The nanobody covered a largely helical face of ParE, a plasmid stabilization system protein from the Chryseobacterium group, together with the adjoining strand and N-terminus. All structures and effects on binding described here were computed by structure prediction, and none was measured.

The target sequence was: MKKVEWTLRAKKEFDNTFNYWINHNKSDIYSQKLLDETLRKVNLIAENPLVGEVVFRNSRRVLVLENFSVVYRPTKNIIKINAFFDNRRDPKAL

The starting nanobody was: QVQLQESGGGLVQAGGSLRLSCAASGNSFSVFPRGWYRQAPGKEREFVAAILLDGGTAYADSVKGRFTISRDNAKNTVYLQMNSLKPEDTAVYYCASPYTPYWGQGTQVTVSS

The predicted pose of the binder on its target:
């Protein structure tokens, strides 16, 4: 598996999303699923760097829970996670 | 490379307490969110608790009120304080994060009646 690095912006985007759904739903359940599937998808990316669809130049995307995107760039040495966002609210930050 | 190392498991009687630790090694990056998962024999791995960079927490319903997740940023360590343990809590406990998405060996917690 390739090593995975997240930008600070992508980390904060995930945390904001996680907290948003707890506050919106008054429940942890959806945010638990978000974390579980994000873990699973990032593992998949680490094993298969080209699994995501190309969205811009050498940036790729996988979906999480149908409506969220993990945007990443595979390099020779690492997988760089550059964004995590809700497709309906914030189309992307590349 | 950052790696997560679980420790603190053991054998305890029902009603007892344990504190698990999840230490991050490597450089000084904050590794959050950081979550605890558990897997009992013959079952799928399930979510237990998570803590975020900003300190937000989430818990599975089965552990709410009994388990507390916390962190010590100076030690780059996350703790799971497990109180009022039940035999149903017996499992291998894993620490994981999407920022280092590898499963370790875990730490065994065994709760006897």
């Amino acid at each position: 598996m390739k090593k995975v690095e997240w930008t600070l912006r992508a980390k904060k985007e995930f945390d904001n999303t996680f907290n948003y759904w707890i506050n919106h739903n008054k429940s942890d359940i959806y945010s638990q699923k978000l974390l579980d599937e994000t873990l699973r998808k990032v593992n998949l990316i680490a094993e298969n760097p080209l699994v995501g669809e190309v969205v811009f130049r050498n940036s790729r995307r996988v979906l999480v829970l149908e409506n969220f995107s993990v945007v990443y760039r595979p390099t020779k040495n690492i997988i760089k996670i550059n964004a995590f966002f809700d497709n309906r609210r914030d189309p992307k930050a590349l | 490379q950052v790696q997560l190392q679980e420790s603190g498991g053991g054998l305890v009687q029902a009603g007892g307490s344990l504190r698990l630790s999840c230490a991050a090694s490597g450089n000084s990056f904050s590794v959050f969110p950081r979550g605890w998962y558990r897997q009992a024999p013959g079952k799928e791995r399930e979510f237990v608790a998570a803590i975020l960079l900003d300190g937000g927490t989430a818990y599975a319903d089965s552990v709410k009120g009994r388990f507390t997740i916390s962190r010590d940023n100076a030690k780059n360590t996350v703790y799971l304080q497990m109180n009022s343990l039940k035999p149903e809590d017996t499992a291998v406990y894993y620490c994981a994060s999407p920022y280092t998405p590898y499963w370790g060996q875990g730490t065994q917690v065994t709760v006897s009646s």

Residues are numbered sequentially along each chain, without an antibody numbering scheme. In the starting model, the binder's CDR3 lay against target V4, W6, K11 and the helix running from L35 to N43, while CDR2 met target D15, F18, N19, D28 and Q32. Framework residues also took part, with Y37 against target D36 and L39, F47 against target Q32, and K64 in a salt bridge with target D28. Each mutant was made from the running best and compared with it.

The first mutant, D54H with Y102Q, was predicted to be neutral. In CDR2, the hydrogen bond from D54 to target N19 gave way to one from the histidine to target D15. In CDR3, glutamine still lay against target M1 but lacked the tyrosine's hydrogen bond to the backbone of target K2. Either these bonds mattered little or the effects cancelled, and the starting design was retained.

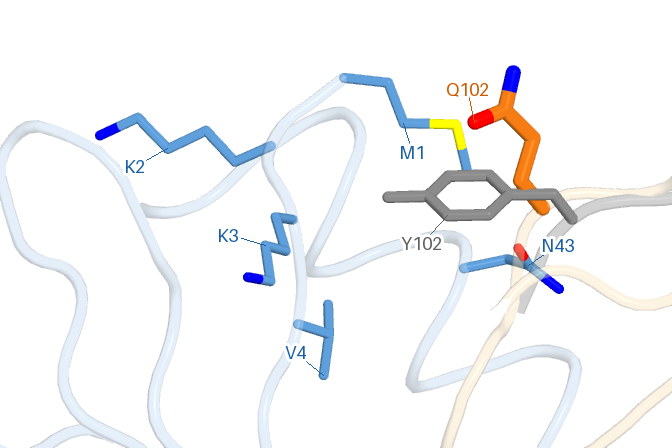
Y102Q beside target M1, K2, K3, V4 and N43, with the old side chain in gray, the new one in orange and target residues in blue. The close-ups each come from a single predicted structure, whose polar contacts are dashed; the text counts only contacts that most of the models share.

With P33R in CDR1 and G56L in CDR2, the modelled interaction got weaker. The original residues had only grazed target D15 and N19, respectively, and the mutant could not be placed reliably. Both changes added bulk and one added charge, but neither could be singled out, and the pair was dropped.

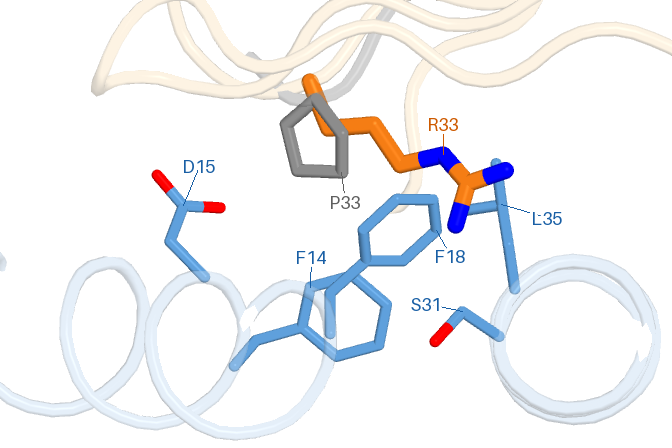
P33R laid onto the earlier design's pose, near target F14, D15, F18 and L35.

Y59R with P98R was predicted to be strongly deleterious. Y59 in CDR2 had bonded to target D28 and Q32 through its backbone, while P98 in CDR3 had rested against target W6, L35, T38 and L39. No dependable model of the complex emerged. A charged arginine probably suited the mostly nonpolar surroundings of position 98 poorly, although it was not tested alone.

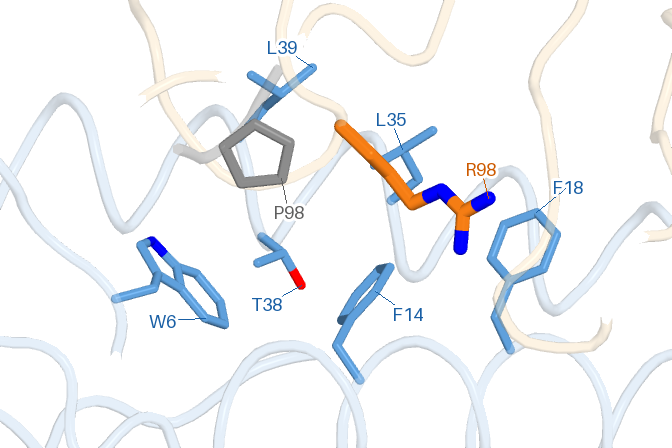
P98R laid onto the earlier design's pose, among target W6, F14, F18, L35, T38 and L39.

D54T with P101G left predicted affinity about the same. Threonine gave up the hydrogen bond to target N19, and glycine in CDR3 lost the proline's packing against target V4, V42 and N43. Nearby, binder Y99 and Y102 lost their bonds to the target backbone. The contacts did not explain why these losses were tolerated, and the changes were not kept.

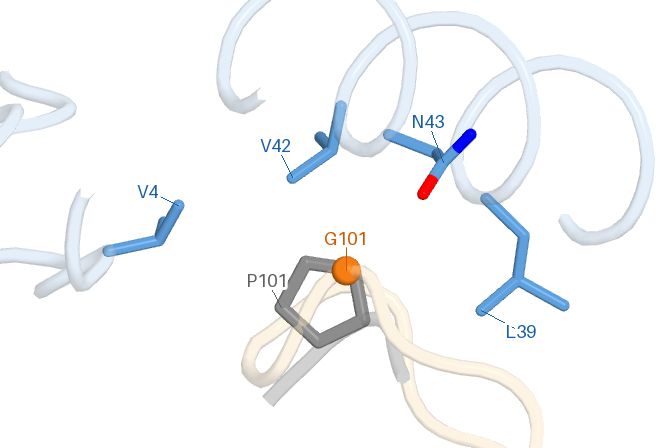
P101G with target V4, L39, V42 and N43.

The P33F mutant was predicted to bind more tightly. Where proline had only brushed target D15, the phenyl ring lay against target F14, D15, F18 and L35, and binder Y37 and F47 now reached L35 as well. The ring apparently covered a hydrophobic patch that the small proline had left underused. This mutant became the running best.

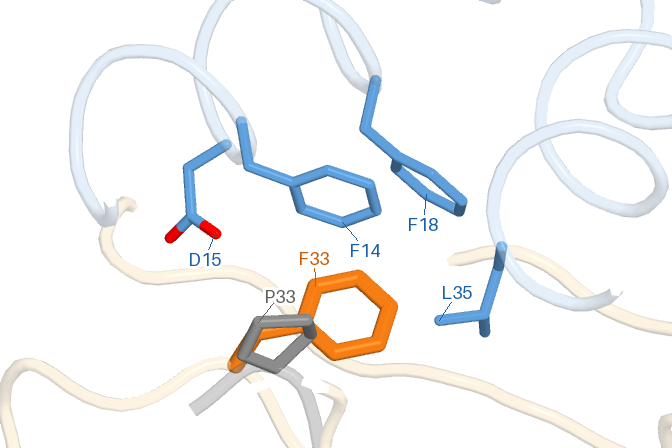
P33F with target F14, D15, F18 and L35.

P101G, made alone on this background, lowered predicted affinity. Proline had packed against target V4 and V42, with a backbone hydrogen bond to target N43, whereas glycine kept only marginal contact. Lost nonpolar surface and a more flexible loop were plausible causes. Since the same change had been tolerated alongside D54T in the starting design, its cost seemed to depend on context. Proline was retained.

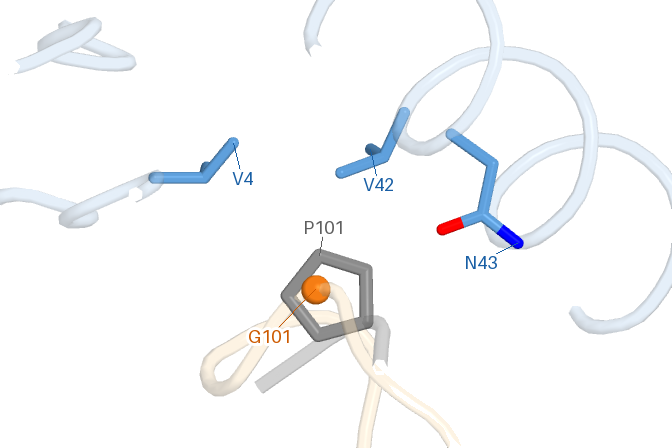
P101G with target V4, V42 and N43.

L52N with L53K was expected to give a stronger binder. In CDR2, asparagine preserved the leucine's contact with target F18 and replaced packing against target N19 with a hydrogen bond. Lysine lay against target D15 in place of the earlier backbone bond, without forming a salt bridge. Polar side chains may have suited this partly polar stretch of helix better than two leucines, and both were carried forward.

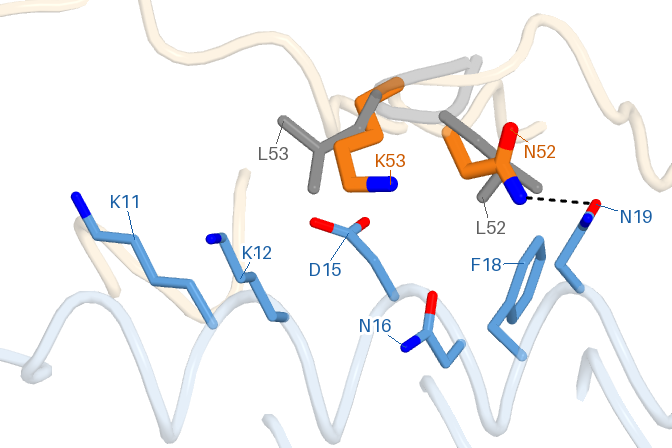
L52N and L53K near target K11, D15, F18 and N19.

The triple mutant F29Q, F33K and Y102R was predicted to bind far more weakly, and its position on the target was uncertain. F29 in CDR1 had hardly reached target K11, and Y102 had contacted target M1 and the backbone of V4. F33, however, had covered target F14, F18 and L35, so a lysine in that hydrophobic patch was the likeliest cause, though not an isolated one.

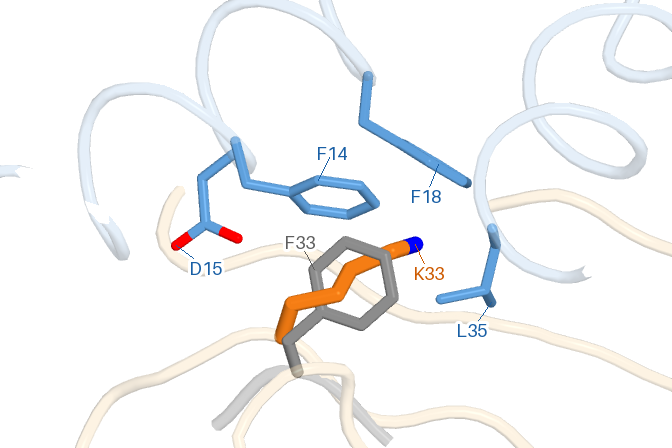
F33K with target F14, D15, F18 and L35.

For G56S with A58Q, both in CDR2, predicted affinity was much lower. The glycine had sat just within reach of target F18, N19 and I22, and the alanine had lain against target D28. Larger residues may have crowded the interface, but no trustworthy arrangement was obtained from which to judge this.

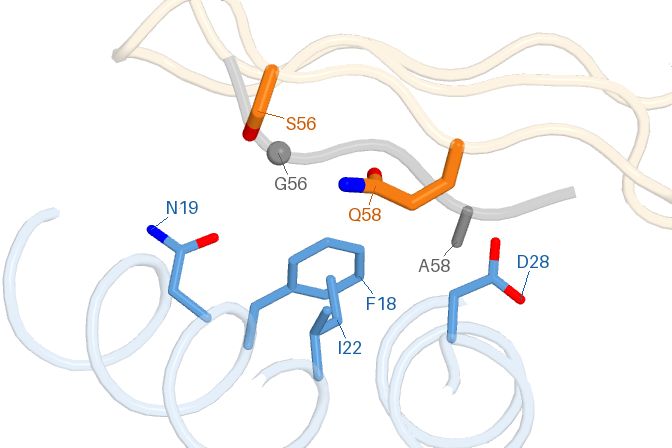
A58Q and G56S with target F18, N19, I22 and D28.

P98L with P101L made the modelled interaction weaker. P98 had contacted target W6, F14, L35 and L39 and bonded to W6 through its backbone, but leucine kept only L35. L101 met target V4 and V42 just as proline had. Although binder Y99 gained a backbone bond to target W6, Y37 lost its contacts with target D36. Larger hydrophobic residues thus did not guarantee a closer fit, and both prolines stayed.

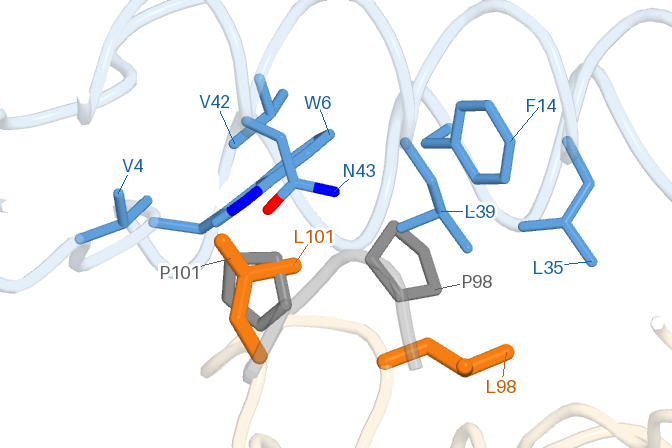
P98L and P101L with target V4, W6, F14, L35, L39, V42 and N43.

Together, F29W, A50F and Y99Q were predicted to be highly deleterious. Tryptophan found no stable partner, while phenylalanine at position 50 in CDR2 reached target F18 and L35, perhaps competing with binder F33, which lost L35. Glutamine still touched target W6 and K11 but lacked the tyrosine's packing against target F14 and its hydrogen bonds to target D15 and the K11 backbone. Crowding and a poorer fit at position 99 could both have contributed.

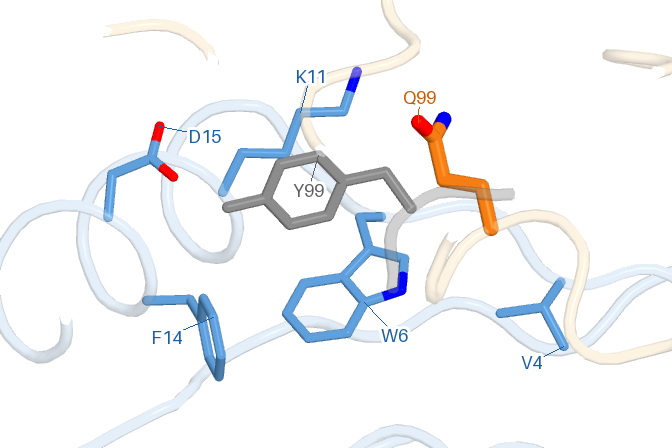
Y99Q with target V4, W6, K11, F14 and D15.

With F29D, G56N and Y99L, predicted affinity was higher. Leucine gave up the tyrosine's hydrogen bonds to target K11 and D15, but lay against target W6, F14, L35, T38 and L39 and bonded to W6 through its backbone. N56, replacing a glycine that had made little contact, met target F18 and hydrogen-bonded to N19. D29 had no lasting contact. The new hydrophobic packing and amide bond probably outweighed the losses, which included the bond from binder Y37 to target D36. All three changes entered the running best.

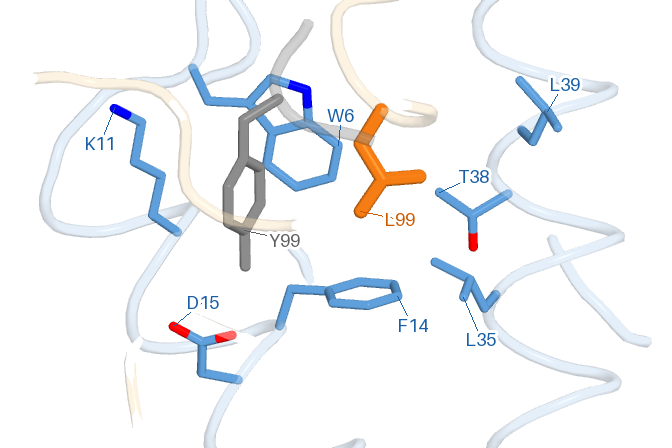
Y99L with target W6, K11, F14, D15, L35, T38 and L39.

T57S had no appreciable effect on predicted binding. Both side chains at this CDR2 position remained at the fringe of target F18, I22 and D28, so the threonine's methyl group seemed to contribute little. Threonine was kept.

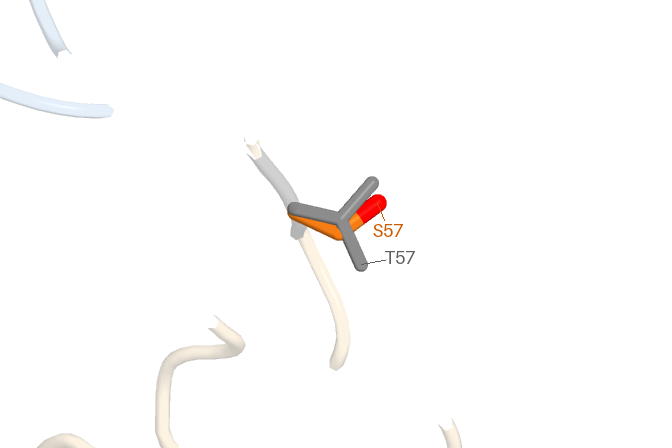
T57S, with no target residue close enough to be drawn.

The N52K and A58L double mutant was expected to be a much weaker binder. Lysine formed a salt bridge with target D15 and kept the bond to N19, and leucine touched target F18 and D28 as alanine had. However, binder D54 and N56 both lost their hydrogen bonds to target N19. The longer side chains may have disturbed the fit of CDR2 by more than a salt bridge could repay.

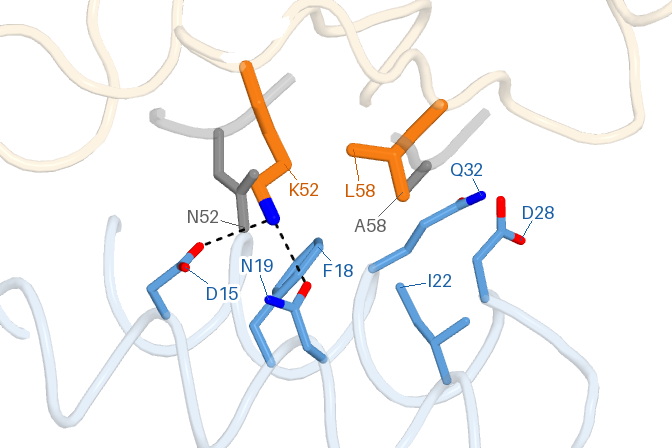
A58L and N52K with target D15, F18, N19, I22, D28 and Q32.

Y59S with L99A was predicted to bind more weakly. Serine kept the backbone bond to target D28 but lost the one to Q32. Alanine was too short to reproduce the leucine's packing against target W6, F14, L35, T38 and L39, and the backbone bond to W6 passed to binder P98. Emptying this hydrophobic site was probably the larger cost.

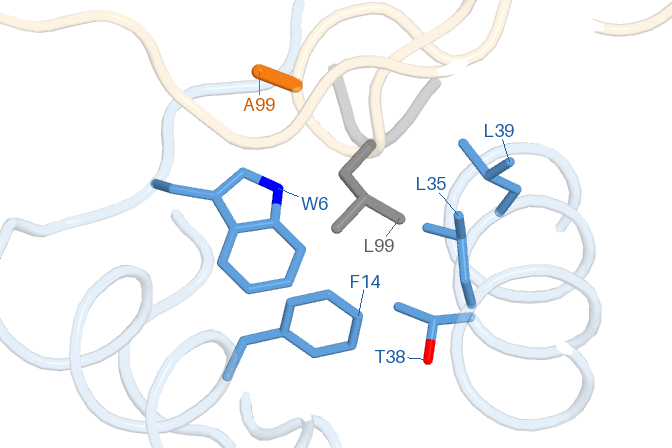
L99A with target W6, F14, L35, T38 and L39.

Y59K alone was predicted to be neutral and was not adopted. Both hydrogen bonds to target D28 and Q32 persisted, as was reasonable for bonds made by the binder's main chain. Tolerance of a positive charge here also pointed toward P98R as the main problem in the earlier double arginine mutant.

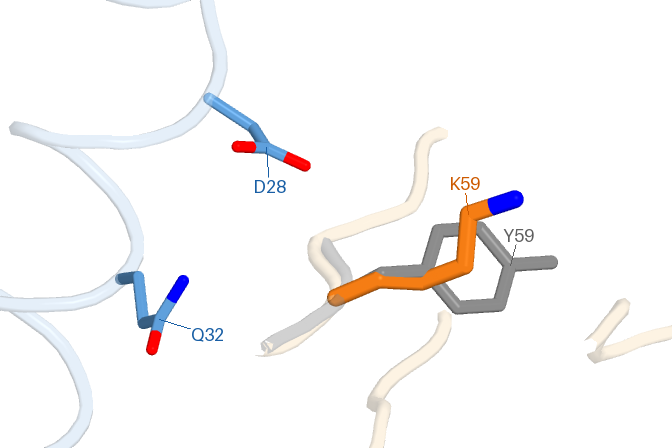
Y59K with target D28 and Q32.

When T57V was combined with L99I, the modelled interaction weakened. Valine remained peripheral, and isoleucine reached the same target residues as leucine, retaining the backbone bond to W6. Binder N52 no longer packed against target D15, nor A58 against target F18. Branching close to the backbone may have fitted position 99 less well, but the contacts offered no clear explanation.

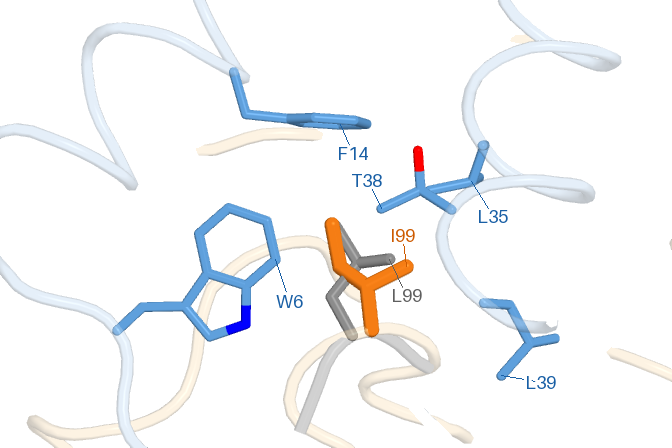
L99I with target W6, F14, L35, T38 and L39.

P98I with P101V was predicted to be beneficial. In the running best, P98 had packed only against target L39, and P101 had made little contact. Isoleucine added target L35, and valine lay against target M1, L39, V42 and N43. In CDR1, binder N27 and S28 gained hydrogen bonds to target E5 and K11, although D29 came close to the like-charged E5. These side chains may have matched the helix better than the two leucines tried earlier, but the background had also changed, notably at position 99. Both were carried forward.

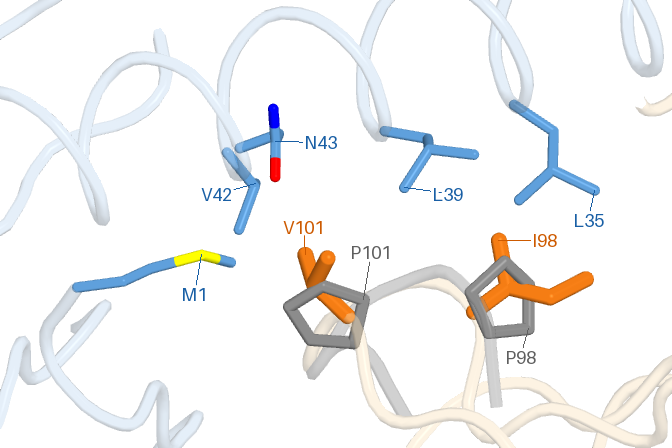
P101V and P98I with target M1, L35, L39, V42 and N43.

F33V gave lower predicted affinity. Valine still met target F14 and L35 but no longer reached F18, and the new bonds from binder N27 and S28 disappeared. Binder N52 and A58 picked up contact with target F18, apparently without compensating. Hydrophobicity alone seemed insufficient without the reach of the ring, and phenylalanine was retained.

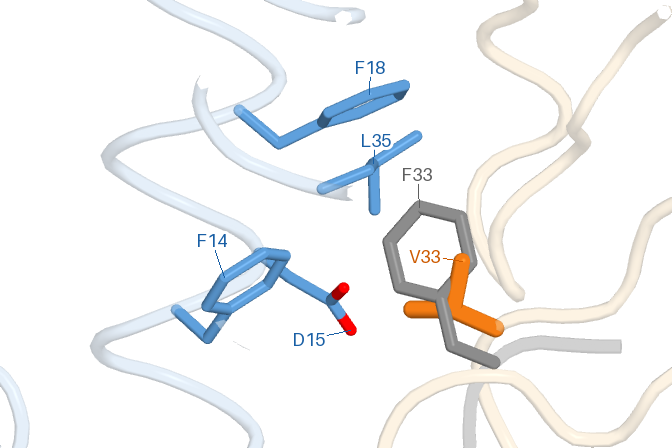
F33V with target F14, D15, F18 and L35.

The best design overall therefore carried F29D, P33F, L52N, L53K, G56N, P98I, Y99L and P101V. It had a confidently modelled interface and was predicted to bind far more tightly than the starting nanobody.

Its sequence was: QVQLQESGGGLVQAGGSLRLSCAASGNSDSVFFRGWYRQAPGKEREFVAAINKDGNTAYADSVKGRFTISRDNAKNTVYLQMNSLKPEDTAVYYCASILTVYWGQGTQVTVSS

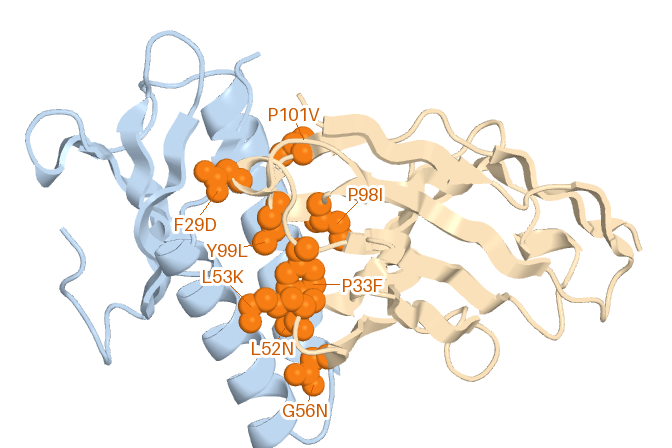
The final complex, with the target in pale blue, the binder in pale orange and the side chains that differ from the start as orange spheres.

The predictions favored, above all, close coverage of the hydrophobic surface formed by target W6, F14, F18, L35, L39 and V42. An aromatic ring at binder position 33 had the clearest support, since single changes showed it to be preferable to both proline and valine. Leucine at 99, flanked by isoleucine at 98 and valine at 101, covered the adjoining surface, although these residues were gained only in combinations. Around target D15 and N19, the favored designs used short polar side chains, with asparagines at 52 and 56 supplying hydrogen bonds. Position 59 acted through its backbone and accepted lysine, while position 57 accepted serine. In the final model, CDR1 also lined the target's strand, where binder D29 paired backbone to backbone with target W6 and formed a salt bridge with target K80.

The predictions argued against positive charge at binder positions 33 and 98, against shrinking the side chains at 33 and 99, and, in one background, against glycine at 101. Both mutants that enlarged A58 and the one that enlarged A50 had much lower predicted affinity, so alanine was the safer choice at each, although other changes shared the possible blame. The favored binder combined closely fitted nonpolar residues over the target's hydrophobic surface with compact hydrogen-bonding residues along its polar edge.